User: An arginine on a helix of my target, a VapC family toxin from Chloroflexota, meets several side chains of a 63-residue minibinder. How do the two proteins fit together?

Target: MNTIAASPPEENVPRNYVLDSFAIIGYFDDEPGSEIVGDLIRQVPKSASLFLSIINFGEIAYEAERERGDAGLQTRLAEVRSLPIAFVAADETTVLAAAHIKAKHPVSYADAFAIALAQELKATIVTGDPEFRTVEKFVDILWLREPERKRKQIEKKQAKERRATYRVKSNRERHPK

Starting binder: MTIAELLTDGNVELYAALANRILRKIRRVHGRDGAAEFRENMIIYAEQTRGFSREELEALLEQ

Structure prediction before any mutation:
Amino acid sequence: MNTIAASPPEENVPRNYVLDSFAIIGYFDDEPGSEIVGDLIRQVPKSASLFLSIINFGEIAYEAERERGDAGLQTRLAEVRSLPIAFVAADETTVLAAAHIKAKHPVSYADAFAIALAQELKATIVTGDPEFRTVEKFVDILWLREPERKRKQIEKKQAKERRATYRVKSNRERHPK
Amino acid sequence: MTIAELLTDGNVELYAALANRILRKIRRVHGRDGAAEFRENMIIYAEQTRGFSREELEALLEQ
């Protein structure tokens, strides 16, 4: 049985994580941050429990089919099937919870299901999708990549440091030819 | 239909082949110690959720 099985014994309970389609697709495509997802995967079942809303599983499926056809879909389904992750069905209660989130926050309907599941399970959402910044006050998020503003600040700093280094290298490194 | 039925329909060889793809990825990123941890935890997970025996899984999962 793979319904929501969050048994709440208090001590030594694995931490609950809800992965979205960004996290899953990024893991198999080796995107930046995939090492964080791998770190969680290897902790199941002792220190982590991983959950995926059936709605976000559907996103993974249609993205794979759209990009890679039926063969790519079957490959991606096999990949996801190999994960130690519980697929969570969406009943009426879950649908209404997701609808409430969608009504109040600028997130996609699919993201609203991940958020609703995380609230139900008291789970941390694992994602790099910037939409989730709008709900960061209500749910814990484990970010798979730096927010864009912080990334731009880092890029500016690195560019400034490269210019400073370049100037110090001196004229001796000019190309003669 | 359960998640277990979506995975392998009880085919331990298919399950292990898929798990070995992840194991190799974990080894590449997290080293041999990380891979060993994943392997043991995956055996535990599969016993609990899919009914496969440890003996079968140990024969099929890579080191």

Expert: All structures and binding changes here are computed, with no measurement to confirm them. The binder's second and third helices meet that arginine, target Arg42, while its first and second lie against the target helix bearing Ala78 and Ser82. Each design is compared with the parent sequence, meaning the best so far.

User: Binder Glu37 forms a salt bridge with target Arg42. What does Glu37Gln do?

Expert: It is predicted to be severely damaging. No reliable bound arrangement emerges. Glutamine is similar in size but neutral, so the negative charge probably matters.

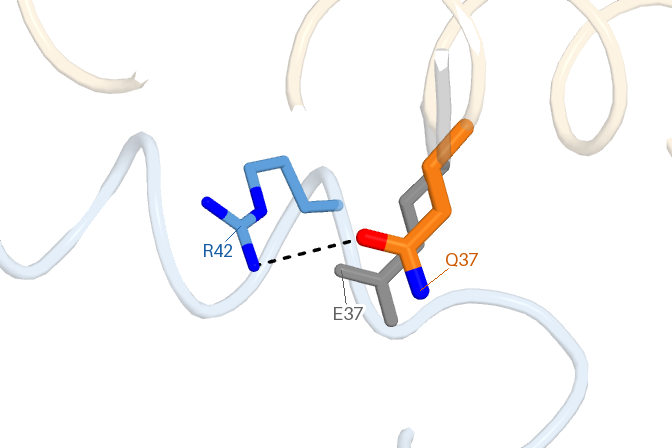
Glu37Gln beside target Arg42, with the old side chain gray, the new one orange and target residues blue. In every panel, a dashed line is a polar contact in that particular model; the text goes by what most predictions agree on, which may be fewer bonds.

User: And His30Glu? The histidine hydrogen-bonds to the backbone of target Glu35 and touches Gly38, Asp39 and Arg42.

Expert: The prediction is very damaging, leaving the binder's placement uncertain. Target Glu35 and Asp39 would plausibly repel another carboxylate.

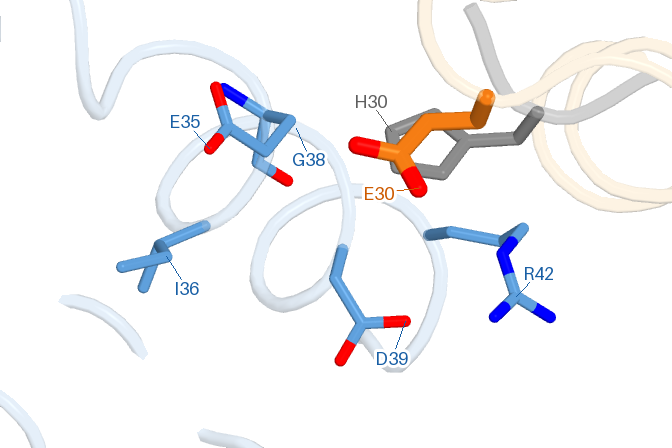
His30Glu with target Glu35, Gly38, Asp39 and Arg42.

User: Binder Phe38 rests against target Ile41 and Arg42. How does Phe38Tyr fare?

Expert: This substitution is predicted to be advantageous and joins the parent sequence. Tyrosine touches the same residues, so contacts alone do not explain the gain, though its hydroxyl may suit the partly polar surroundings.

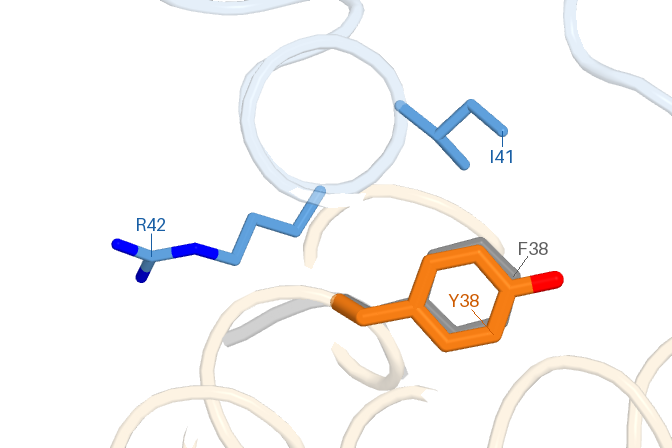
Phe38Tyr with target Ile41 and Arg42.

User: What about Asn41Glu? The asparagine hydrogen-bonds to target Arg42's backbone and touches Val44 and Pro45.

Expert: It is predicted to be highly damaging, and no convincing complex forms. Glutamate cannot donate a hydrogen bond to a backbone carbonyl, which may be the problem.

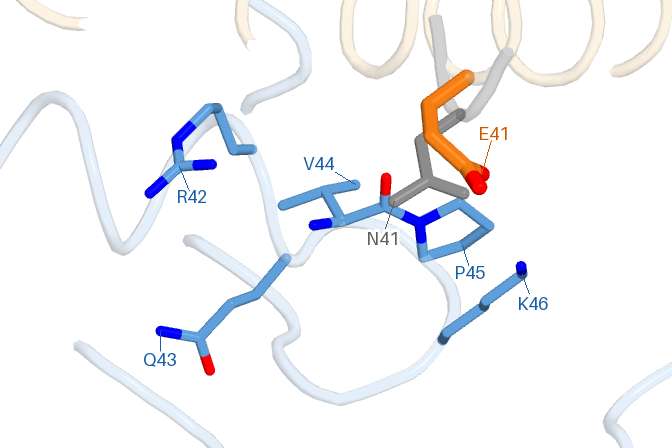
Asn41Glu with target Arg42, Val44 and Pro45.

User: Binder Leu18 contacts target Ala78 and Ser82. What happens with Leu18Phe?

Expert: The design is predicted to be damaging. The ring meets target Thr75, Ala78 and Glu79. Binder Leu14 and Ile22 gain contacts, but Val29 and His30 lose some around target Glu35, suggesting that the bulkier residue shifts the second helix.

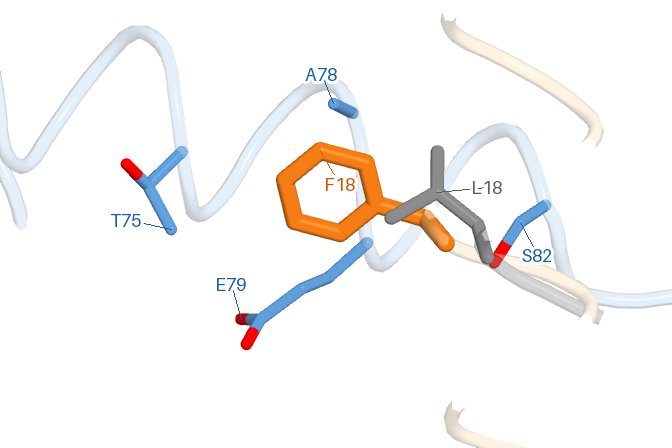
Leu18Phe with target Thr75, Ala78, Glu79 and Ser82.

User: And Asp33Glu, at a third-helix position with no lasting target contact?

Expert: It is predicted to be tolerated, but is not kept. Glutamate preserves the charge and likewise finds no steady partner.

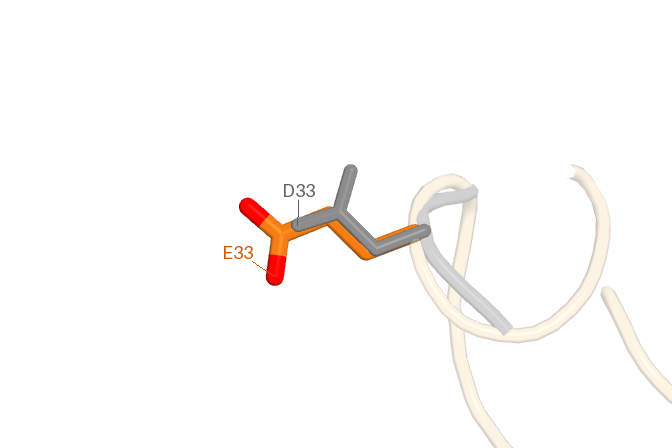
Asp33Glu, with no target residue close enough to draw.

User: Binder Tyr15, in the second helix, leans on target Ser82. What does Tyr15Ala do?

Expert: A strongly damaging effect is predicted, with no dependable binding position. The ring may support both the interface and the binder's own fold, which a methyl group could hardly do.

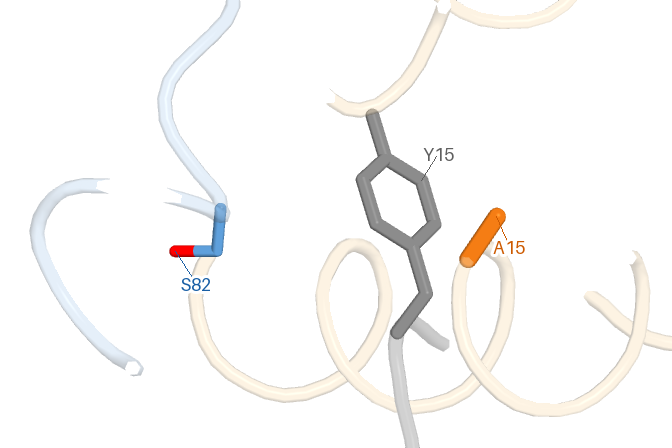
Tyr15Ala beside target Ser82.

User: Binder Met42 touches target Pro84. How about Met42Ile?

Expert: Isoleucine is predicted to be advantageous and is carried forward. It still touches Pro84, and its less flexible side chain may settle against the proline ring at lower cost.

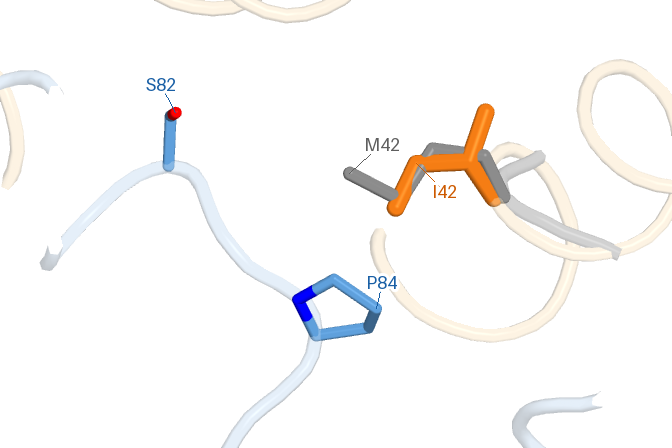
Met42Ile with target Ser82 and Pro84.

User: In the first helix, binder Leu7 lies against target Arg81. What of Leu7Ile?

Expert: The substitution is predicted to be tolerated, leaving the parent sequence unchanged. Ile7 has no steady target contact, and binder Thr2 loses target Gln74, so those contacts seem to contribute little here.

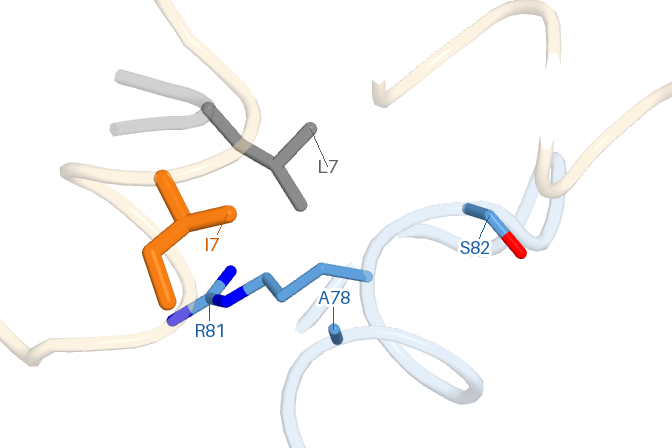
Leu7Ile with target Ala78, Arg81 and Ser82.

User: What if Leu7Ile, Thr8Ala and Leu18Phe come together? Binder Leu7 touches target Arg81, Thr8 only grazes it, and Leu18 meets target Ala78 and Ser82.

Expert: Together they are predicted to be advantageous, and all three enter the parent sequence. Ile7 contacts target Ala78 and Arg81, Ala8 contacts Arg81, and Phe18 covers Ala78 and Glu79. Binder Arg50 loses its hydrogen bond to Arg81's backbone. The first two helices may fit this surface better jointly, but this design cannot assign credit to any one substitution.

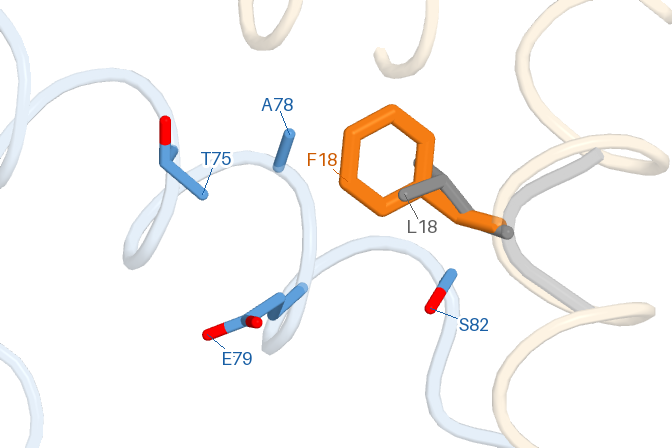
Leu18Phe within the combined design, with target Thr75, Ala78, Glu79 and Ser82.

User: With binder Phe18 now on target Ala78 and Glu79, what does Phe18Arg do?

Expert: It is predicted to be very damaging. Arginine touches target Ala78 and Ser82 without forming a salt bridge to Glu79, while binder Thr2, Ala4 and Ile7 lose contacts. A hydrophobic residue here may help seat the first helix.

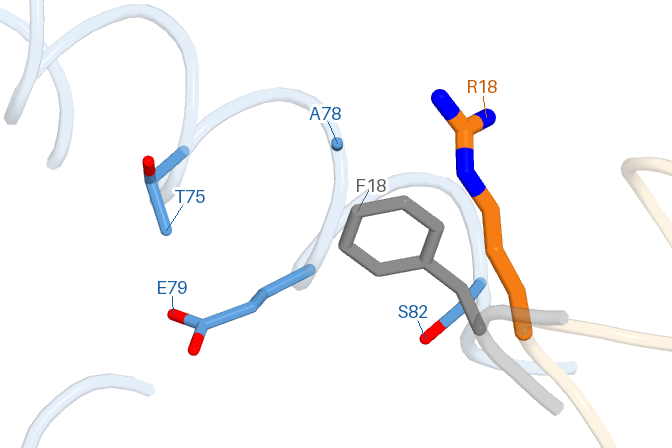
Phe18Arg with target Thr75, Ala78, Glu79 and Ser82.

User: Binder Gly34 just brushes target Arg42. And Gly34Ser?

Expert: Serine is predicted to be tolerated and is not adopted. It rests against Arg42, while binder His30 loses target Gly38, perhaps an even trade.

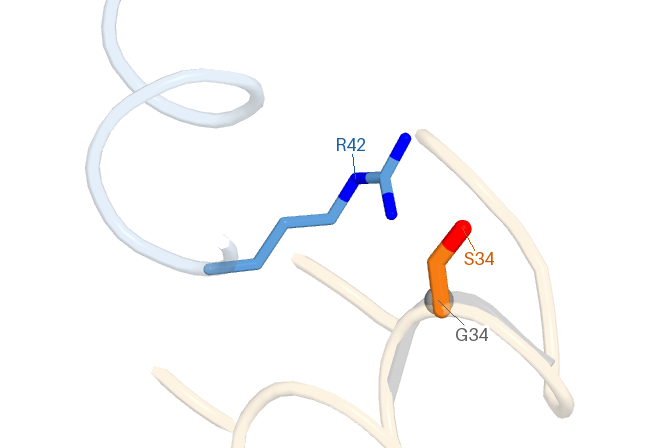
Gly34Ser beside target Arg42.

User: How about Tyr15Glu, replacing the binder ring that touches target Ser82?

Expert: That is predicted to be damaging. Glutamate makes no lasting contact, and binder Ala8 parts from target Arg81. As with alanine, losing the ring's packing is a likely cause.

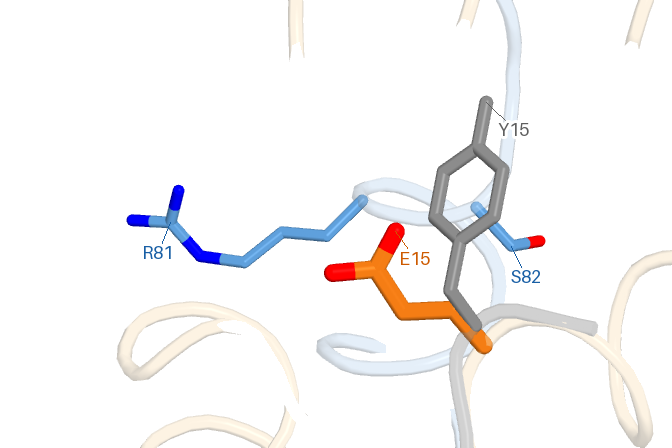
Tyr15Glu with target Arg81 and Ser82.

User: Binder Tyr38 sits on target Ile41 and Arg42. What follows from Tyr38Arg?

Expert: The predicted effect is severely damaging. Arginine keeps those neighbours, reaches target Pro84 and hydrogen-bonds to the backbones of Ile41 and Val44. Binder Ile22 and Arg50 also gain contacts, but His30 loses its hold on target Glu35 and Gly38. That loss, and a positive charge beside target Arg42, may outweigh the additions.

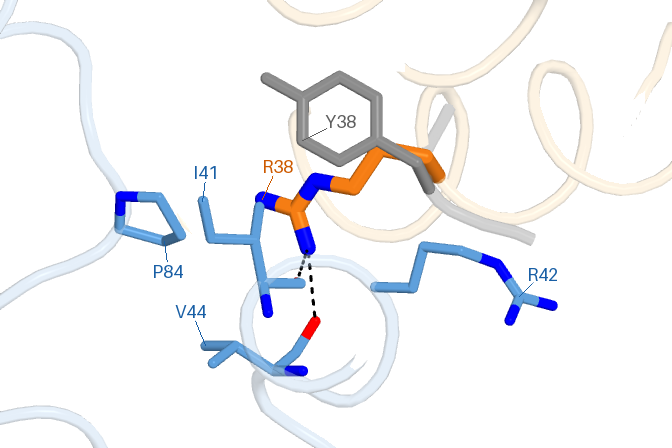
Tyr38Arg with target Ile41, Arg42, Val44 and Pro84.

User: Binder Arg50 makes only glancing contact with target Arg81. What about Arg50Pro?

Expert: Proline is predicted to be highly damaging. It has no steady target contact, although binder Ile22 gains target Phe28 and binder His30 hydrogen-bonds to target Asp39. These contacts do not explain the result; proline may distort the third helix.

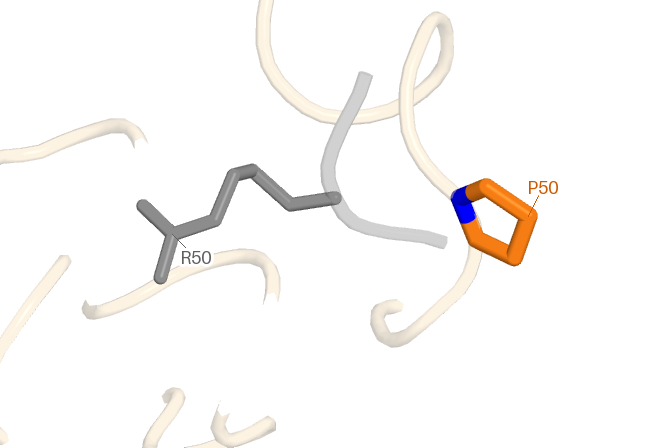
Arg50Pro, with the old binder overlaid on the new pose and no target residue close enough to draw.

User: What does Phe18Leu do, swapping the ring on target Ala78 and Glu79 for the original residue?

Expert: Reverting is predicted to be damaging. Leucine touches target Ala78 and Ser82, and binder Arg50 regains its backbone hydrogen bond, but Ile7 and Ala8 lose target Arg81. Phenylalanine is thus favored here despite its earlier cost, probably because its neighbours have changed.

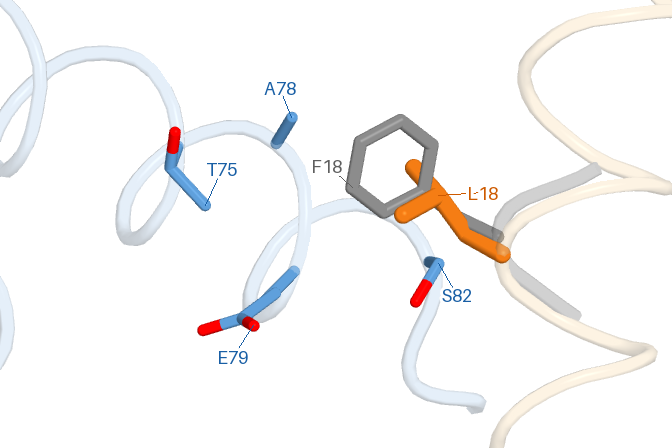
Phe18Leu with target Thr75, Ala78, Glu79 and Ser82.

User: Binder Arg21 forms a salt bridge with target Glu79. How does Arg21Glu fare?

Expert: The charge reversal is predicted to be tolerated, though it is not kept. Glu21 has no steady partner, suggesting that this bridge is dispensable.

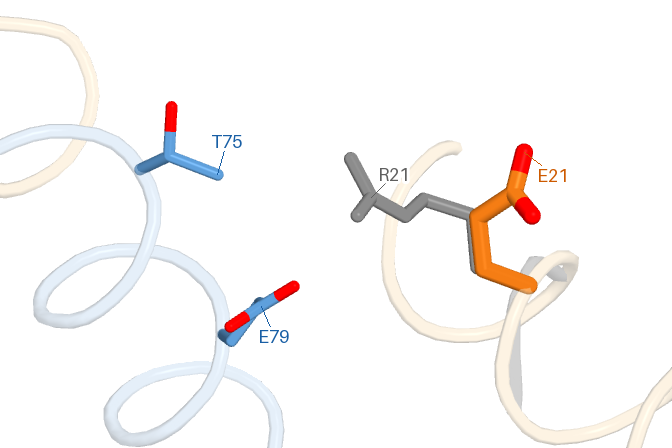
Arg21Glu with target Thr75 and Glu79.

User: And Tyr45Phe? The tyrosine touches target Val44, Pro45 and Pro84 and hydrogen-bonds to Ile85's backbone.

Expert: It is predicted to be tolerated, and the parent sequence stands. Phenylalanine keeps the packing without the hydrogen bond, so the ring probably does most of the work.

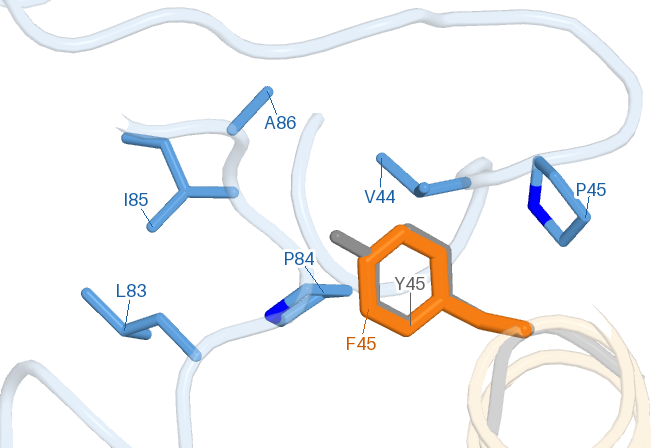
Tyr45Phe with target Val44, Pro45, Pro84 and Ile85.

User: Which design is best overall?

Expert: The one carrying Leu7Ile, Thr8Ala, Leu18Phe, Phe38Tyr and Met42Ile. Together these are predicted to be strongly advantageous over the start, with a confidently modelled interface.

Final binder: MTIAELIADGNVELYAAFANRILRKIRRVHGRDGAAEYRENIIIYAEQTRGFSREELEALLEQ

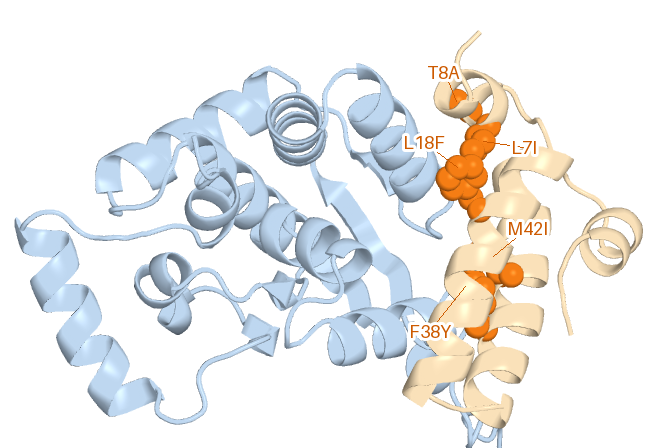
The final complex, with the target pale blue, the binder pale orange and the substituted side chains as orange spheres.

User: What does this target want from a binder?

Expert: Around target Arg42, the predictions favor a negative charge at binder position 37, backbone hydrogen bonds from His30 and Asn41, and an aromatic residue at 38, preferably tyrosine. Near target Pro84, they favor isoleucine at binder position 42 and accept either tyrosine or phenylalanine at 45. Along the target helix from Ala78 to Ser82, they favor binder Tyr15, plus Phe18 in the company of Ile7 and Ala8.

They disfavor glutamate at binder positions 15, 30 and 41, alanine at 15, glutamine at 37, arginine at 18 or 38, and proline at 50.